Researcher: The target is a cytochrome c from Pseudomonadota: MRPFTFCATLALLFSTAGFAQDPMPMGGGNMGKPMAGRPMPHKVEDKRQVISLTEAERAVVAAEMRQMLASVQGVTDALARGDTQAVVDAASRSGMAMMQEVPAPIRMKFPAPFTQLGMTSHRVFDRIAQETKTVTDPGPTLKLLSEAMQSCIACHASYRFAPPR

The starting design is a 69-residue minibinder: QNFLTREDYEDMLQFLYGELKYAKKLLKKEEEEDPDDDDDEEEKEEFIEQIKNYIDRIEWYIDYIKKQL

Here is the predicted structure of the unmutated complex.
Amino acid sequence: MRPFTFCATLALLFSTAGFAQDPMPMGGGNMGKPMAGRPMPHKVEDKRQVISLTEAERAVVAAEMRQMLASVQGVTDALARGDTQAVVDAASRSGMAMMQEVPAPIRMKFPAPFTQLGMTSHRVFDRIAQETKTVTDPGPTLKLLSEAMQSCIACHASYRFAPPR
Amino acid sequence: QNFLTREDYEDMLQFLYGELKYAKKLLKKEEEEDPDDDDDEEEKEEFIEQIKNYIDRIEWYIDYIKKQL
């Protein structure tokens, strides 16, 4: 009996068309440069994309950000206490409905990827509220919370606010 | 995104439809109003362009999400 097996390796031709665009400033920019182990420079260049907001407009957005952080704290605290309804209540405070609390004139200033990250994070908070039925296994709820926070991290790595000129 | 569900996309669409309706109403209002005496015509033109660009972004997202469903 002769084992006669030679799988020809297929050379996979991947098209490079897809997302061969300039990277969005979230997470991917120049973060591959070796910053670790270097002395902290006297000034750090901030390469995030600027969104021009007045001080009053920034205050409105900052209030939304504080509420989302409060929802993160509320979900984790409720999971630690084993309180399913408190998980639901904390998450629902930062769902999609919260996006309308930022006035539309401010929302119109957000670039498309900023809006996508915002919708993703707010929708995932609604999912936490809708899908958390028990906290005896907190794993599923923690996974959803982690996904919401990945959107937070990506946005905060990509954008900053600055006053208009 | 593999993480987002059909229900997630449907809820995002409802938000985007509301945004589109608002932005189109605002555009019509701004295009029909004369500039005030003190307003810079350039400022009004810039605001109208911002609204049009926002409408384009919303319409792009609506189309993108519909393709996921």
């Amino acid at each position: 009996m002769r084992p006669f097996t030679f799988c020809a390796t297929l050379a996979l031709l991947f098209s490079t068309a897809g997302f061969a665009q300039d990277p969005m400033p979230m997470g991917g920019g120049n973060m591959g440069k070796p910053m670790a182990g270097r002395p902290m420079p006297h000034k750090v260049e901030d390469k995030r994309q600027v969104i021009s907001l007045t001080e009053a407009e920034r205050a409105v957005v900052a209030a939304e950000m504080r509420q989302m952080l409060a929802s993160v704290q509320g979900v984790t605290d409720a999971l630690a206490r084993g309180d399913t309804q408190a998980v639901v209540d904390a998450a629902s405070r930062s769902g999609m409905a919260m996006m309308q609390e930022v006035p539309a004139p401010i929302r119109m200033k957000f670039p498309a990827p900023f809006t996508q990250l915002g919708m993703t994070s707010h929708r995932v908070f609604d999912r936490i509220a809708q899908e958390t039925k028990t906290v005896t296994d907190p794993g599923p709820t923690l996974k959803l919370l982690s996904e919401a926070m990945q959107s937070c991290i990506a946005c905060h790595a990509s954008y900053r606010f600055a006053p208009p000129r | 995104q593999n993480f987002l569900t059909r229900e997630d996309y449907e809820d995002m669409l409802q938000f985007l439809y509301g945004e589109l309706k608002y932005a189109k109403k605002l555009l019509k209002k701004e295009e029909e109003e004369d500039p005030d005496d003190d307003d810079d015509e350039e400022e009004k033109e810039e605001f109208i362009e911002q609204i049009k660009n926002y409408i384009d972004r919303i319409e792009w997202y609506i189309d993108y999400i519909k393709k996921q469903l």

How does it sit?

Modeller: Every structure and outcome here is a prediction, untested by experiment. Residues numbered above 69 are the target's; the rest are the binder's unless stated otherwise. In the opening loop, F3 rests against V124, L144 and E147. Along helix 1, D8, D11 and E19 pair with target arginines, while M12, F15 and L16 gather around M119. From helix 2, F47, I51 and Y54 surround M108, and Y61 reaches A112 and Q116. Each step modifies the best design so far, the template.

Researcher: What do D11E, F15W and W60Y do?

Modeller: D11 forms a salt bridge with R123, F15 lies against M96, M99, Q100 and M119, and W60 has no stable contact. Predicted binding is stronger, and this becomes the template. E11 touches R123 without the bridge, while W15 covers the three methionines. Their flexible, nonpolar side chains may suit a broader ring, though no substitution is isolated.

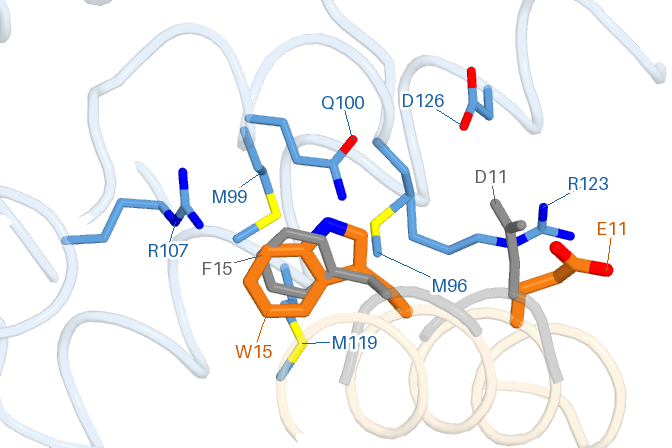
F15W and D11E near target M96, M99, M119 and R123, with old side chains gray, new ones orange and target residues blue. Here and below, any dashes link polar atoms that lie close in one sampled model; the discussion ignores those that don't recur across predictions.

Researcher: Next come T5D, M12Y and W15V.

Modeller: T5 grazes R127, M12 contacts M119, T120 and R123, and W15 covers the methionines. Predicted binding is far weaker, with no reliable placement of the binder. Small valine may leave the methionines uncovered, but either companion could also be responsible.

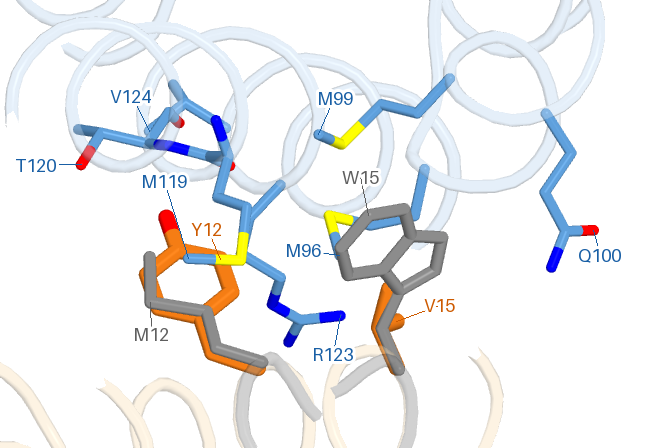
M12Y and W15V overlaid near target M96, M99, M119 and R123.

Researcher: What about A23I with D38E?

Modeller: Neither original residue touches the target consistently. The pair strengthens predicted binding and is carried forward. I23 just reaches A104 and E38 makes no lasting contact, while D8 regains packing against R127 and W15 adds Q100. Isoleucine might help the helix settle, but these contacts explain little.

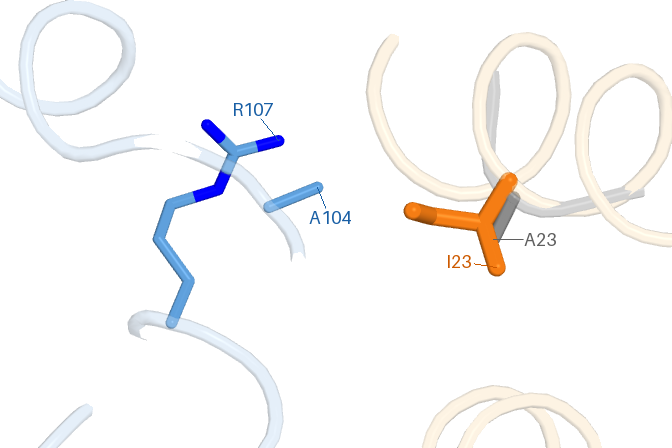
A23I overlaid beside target A104 and R107.

Researcher: And N2Q, L4A and R6K?

Modeller: Only L4 reaches the target, brushing T120. Predicted binding weakens sharply. None of the replacements holds a contact, and F3 loses its backbone hydrogen bond to R127. Leucine's bulk may support the loop, although three changes leave the cause open.

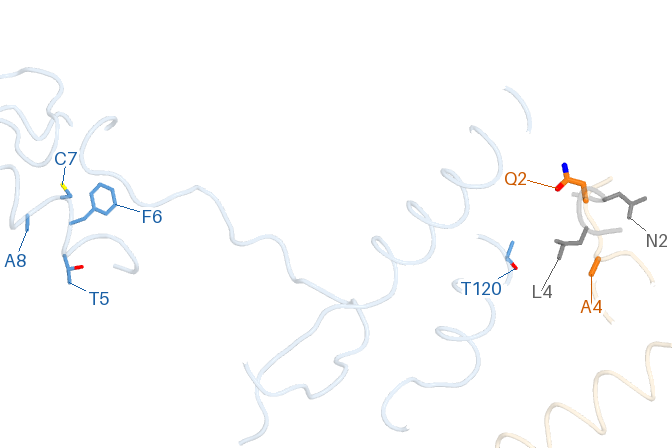
L4A and N2Q with the target's T120, T5, F6 and C7.

Researcher: How does R57K fare?

Modeller: R57, in helix 2, hydrogen-bonds to the backbone of M108. Predicted binding is about the same, so the template stays. Lysine bonds to the backbones of both M108 and F110, suggesting that either long, positive donor serves.

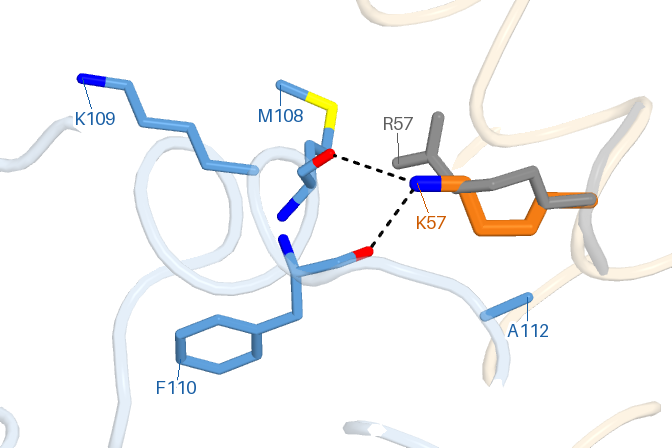
R57K beside target M108 and F110.

Researcher: Take F3N, E7Q and Y64Q together.

Modeller: F3 now lies against T120, V124 and E147, E7 pairs with R123, and Y64 skims Q116. There is little change in predicted binding, and nothing is kept. N3 retains the backbone bond to R127 and hydrogen-bonds to E147, perhaps offsetting the lost ring. Q7 gives up the salt bridge, and Q64 has no regular partner.

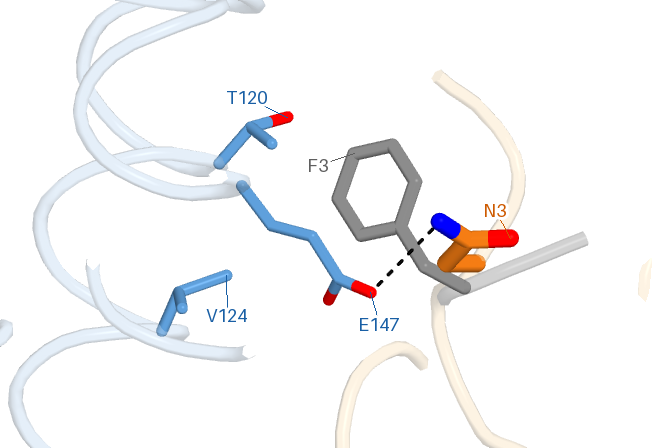
F3N among target T120, V124 and E147.

Researcher: What happens with E7P and Y54F?

Modeller: E7 has its bridge to R123, and Y54 leans on R107 and M108. The result is much weaker predicted binding. F54 keeps both neighbours, while P7 hardly reaches R123. The previous step tolerates losing that bridge, so proline may instead disturb the start of helix 1. The missing tyrosine hydroxyl could matter too.

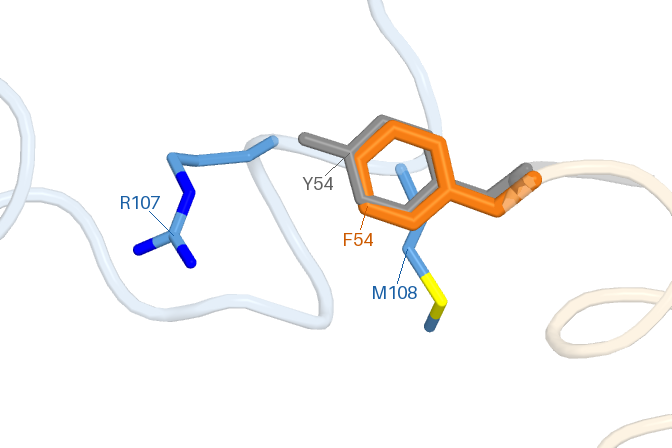
Y54F against target R107 and M108.

Researcher: And Q1V with D8R?

Modeller: Q1 has no persistent contact, whereas D8 forms salt bridges with R123 and R127. Predicted binding falls steeply, and the binder's position becomes uncertain. Placing a positive charge opposite two arginines is the likely problem, though Q1V comes with it.

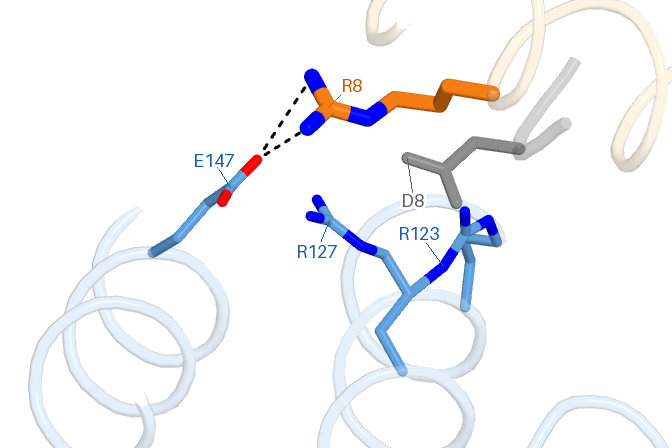
D8R near target R123, R127 and E147.

Researcher: Suppose E11D accompanies R57K.

Modeller: E11 rests on R123, and R57 bonds to the M108 backbone. Predicted binding holds level, leaving the template as it is. D11 recovers its salt bridge and K57 again adds F110. Either acid seems acceptable at 11, which hints that the first step's gain comes from its other substitutions.

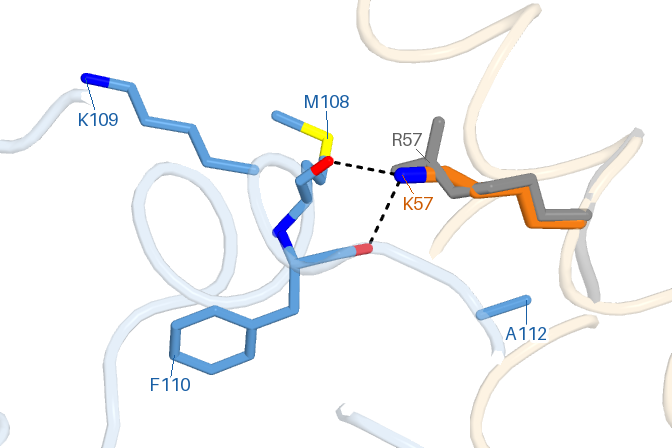
R57K by the backbone of target M108 and F110.

Researcher: What about E7Q, D34E and Q50M?

Modeller: E7 pairs with R123, the loop residue D34 has no stable partner, and Q50 grazes M108. These leave predicted binding essentially unchanged and are not adopted. M50 packs against M108, Q7 loses the bridge, and E34 stays uninvolved. The F3 backbone bond to R127 also disappears, so it seems dispensable.

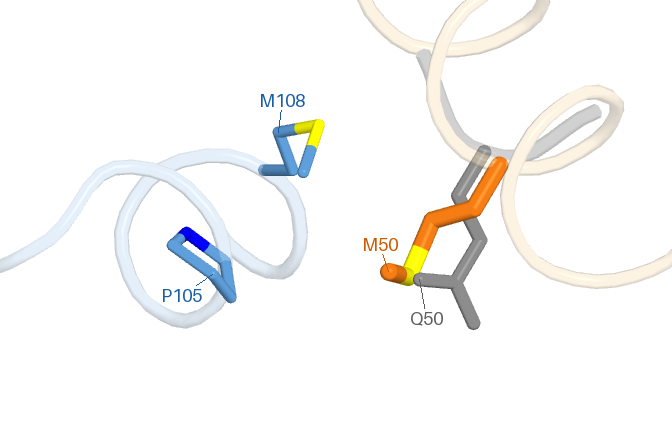
Q50M near target P105 and M108.

Researcher: And N2Q alone?

Modeller: N2 makes no sustained contact. Predicted binding barely moves, and the template stands. Q2 finds no partner either, which points to L4A or R6K as the source of the earlier three-way loss.

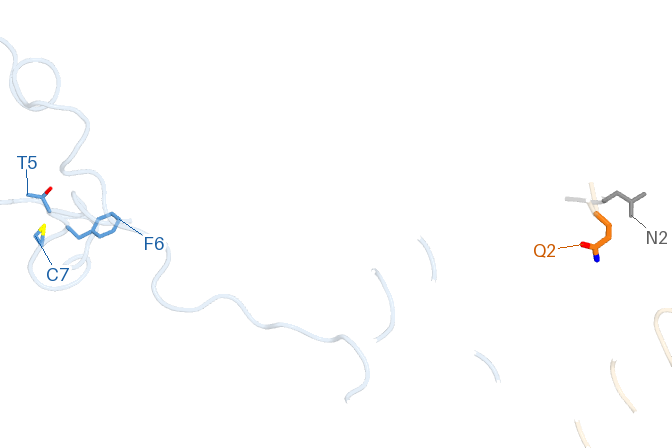
N2Q with the target's T5, F6 and C7.

Researcher: What does D8W do?

Modeller: It replaces the aspartate bridging R123 and R127. Predicted binding is much weaker, and no dependable pose emerges. As with arginine at this position, the likely cause is losing a compact negative group, possibly compounded by crowding.

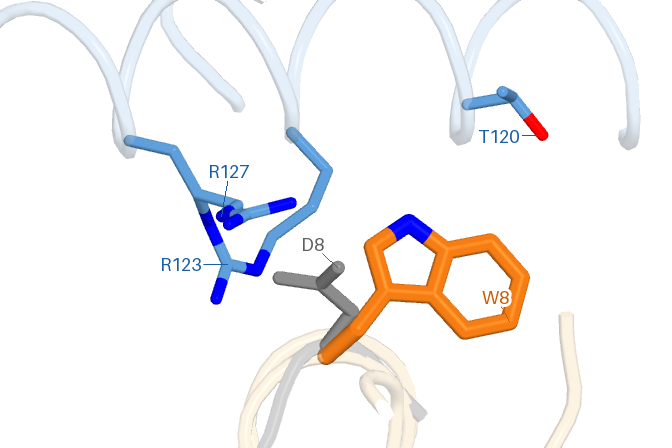
D8W near target T120, R123 and R127.

Researcher: How about M12F?

Modeller: M12 sits in helix 1 against M119, T120 and R123. Predicted binding is far stronger, making this the template. The binder shifts, with F12 nestling among A112, T115, Q116 and M119. F3 leaves E147 and R127 for L117, Q150, S151 and A154, and D8 keeps only its R123 bridge. The rigid, nonpolar ring probably fits this patch better than methionine and gives the loop a new seat. Tyrosine here appears only alongside other substitutions, so the two rings cannot be compared directly.

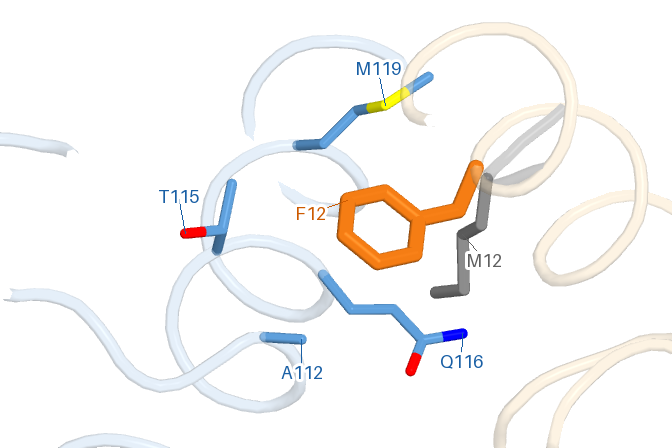
M12F overlaid among target A112, T115, Q116 and M119.

Researcher: Next are L4S, Y22G and Y54H.

Modeller: L4 now contacts Q116 and T120, Y22 brushes A104 and R107, and Y54 rests on M108. Predicted binding suffers a large drop, with no trustworthy pose. Serine and histidine offer less nonpolar surface, and glycine can loosen a helix, so any could contribute.

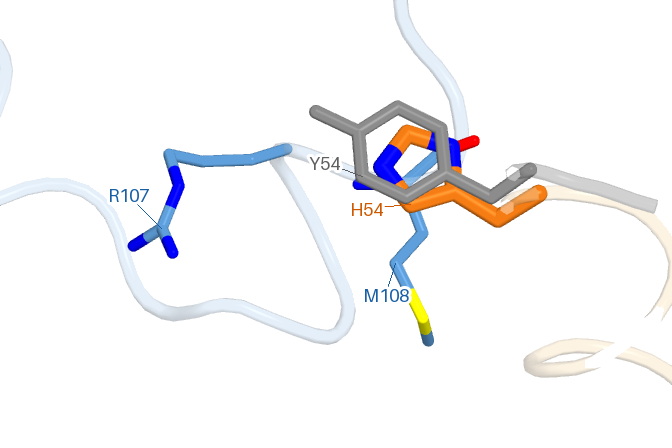
Y54H near target R107 and M108.

Researcher: And L4A by itself?

Modeller: L4 spans Q116 and T120. Far weaker binding is predicted. A4 only skims Q116, and neighbouring F3 loses S151. Alanine seems too short to brace the loop, consistent with both earlier steps that shrink this leucine.

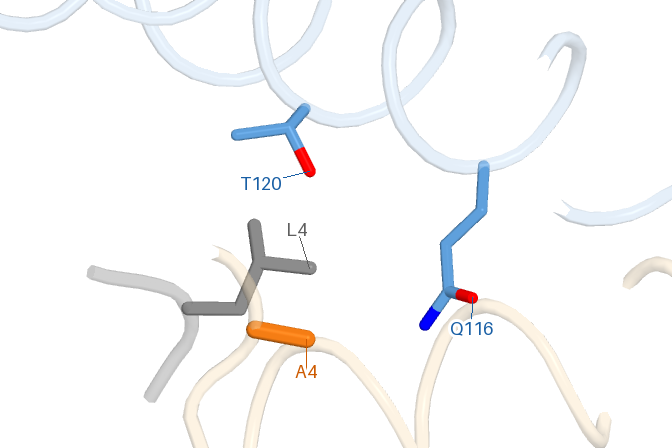
L4A beside target Q116 and T120.

Researcher: What comes of Y54W?

Modeller: Y54 packs from helix 2 onto M108. The substitution greatly weakens predicted binding. W54 adds A104, but the binder moves: F3 slips from S151 and A154 back toward T120 and E147, and L4 loses Q116. The larger ring may gain locally at the expense of the distant loop.

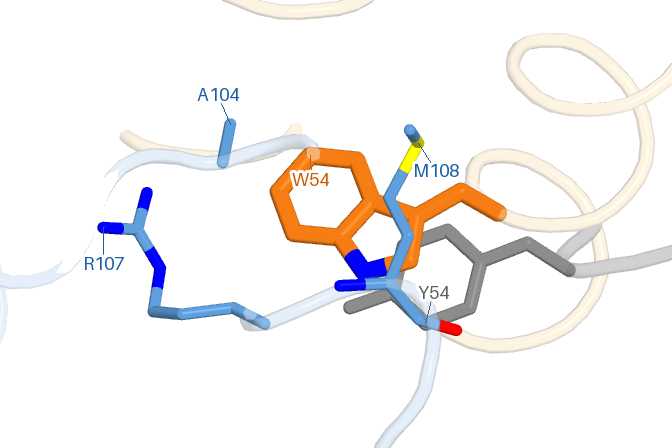
Y54W near target A104, R107 and M108.

Researcher: Consider F3L, D8Y and R57W.

Modeller: F3 occupies the patch around S151, D8 pairs with R123, and R57 bonds to the M108 backbone. Predicted binding is far weaker, and the placement is unresolved. Removing the acid at 8 again is a plausible cause, but the other two also alter interface residues.

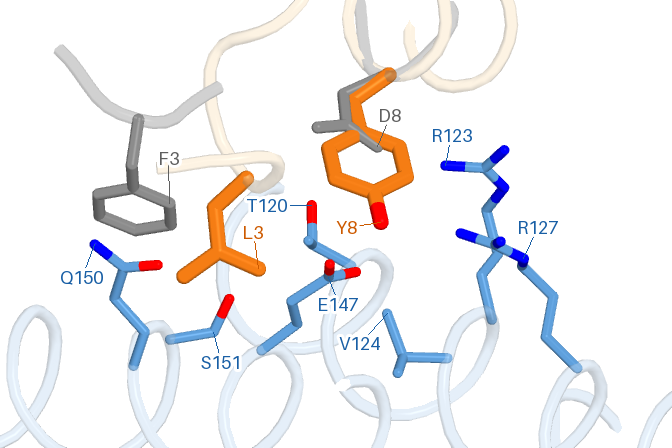
F3L and D8Y overlaid near target R123, R127, Q150 and S151.

Researcher: And F3S alone?

Modeller: F3 touches L117, Q150, S151 and A154. Predicted binding drops heavily. Serine holds none of these contacts, and a new salt bridge from E11 to R123 does not compensate. Asparagine is tolerated in the earlier pose, so the ring's value probably depends on occupying this patch.

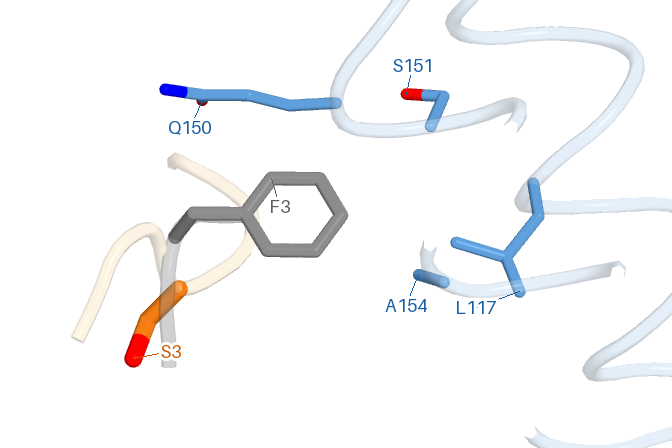
F3S beside target L117, Q150, S151 and A154.

Researcher: What about F12Q with Y22L?

Modeller: F12 contacts A112, T115, Q116 and M119, while Y22 only grazes A104 and R107. Together they give much weaker predicted binding. Q12 retains just M119, L22 has no steady partner, and the binder shifts, returning F3 to E147 and D8 to R127. This resembles the pose with methionine at 12, suggesting that the ring sets the arrangement, though Y22L may contribute.

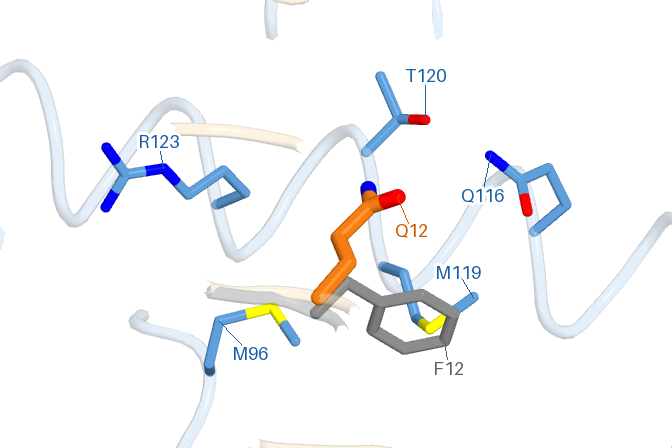
F12Q overlaid near target Q116, M119, T120 and R123.

Researcher: Which design is best overall?

Modeller: The template from the M12F step, carrying D11E, M12F, F15W, A23I, D38E and W60Y. Its modelled interface is confident, and predicted binding is far stronger than at the start.

Its sequence is: QNFLTREDYEEFLQWLYGELKYIKKLLKKEEEEDPDDEDDEEEKEEFIEQIKNYIDRIEYYIDYIKKQL

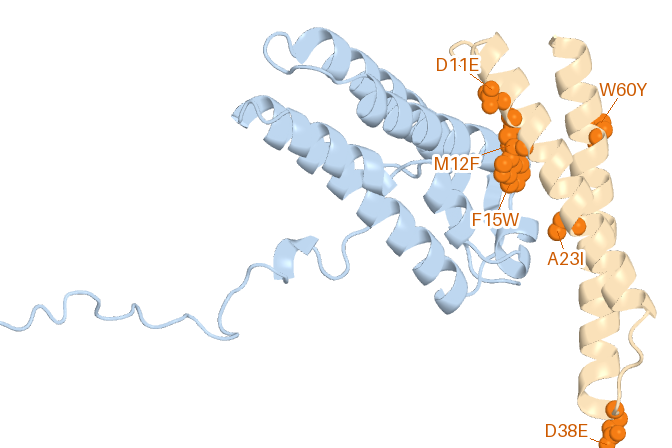
The final complex, with the target pale blue, the binder pale orange and side chains differing from the start as orange spheres.

Researcher: So what does this target want from a binder?

Modeller: The predictions favor phenylalanine at 12, among A112, T115, Q116 and M119, with a large ring at 15 over M99 and M119, although W15 is never tested alone. In that pose, the loop needs bulky nonpolar side chains: F3 against L117, Q150, S151 and A154, and L4 against Q116 and T120. Position 8 favors an acid facing R123, while 7 and 11 are more forgiving. Tyrosine suits 54 beside M108, and arginine or lysine serves at 57 in the earlier pose. E19 pairing with R107, F47 and I51 on M108, and Y61 at Q116 also line the interface but are never varied.

The predictions argue against shrinking 3 or 4, replacing the acid at 8 with a bulky or positive residue, and enlarging 54 to tryptophan. Proline or glycine in helix 1 is also suspect, on evidence from combined substitutions only. An extra local contact appears to be worth little if it unseats the rest of the binder.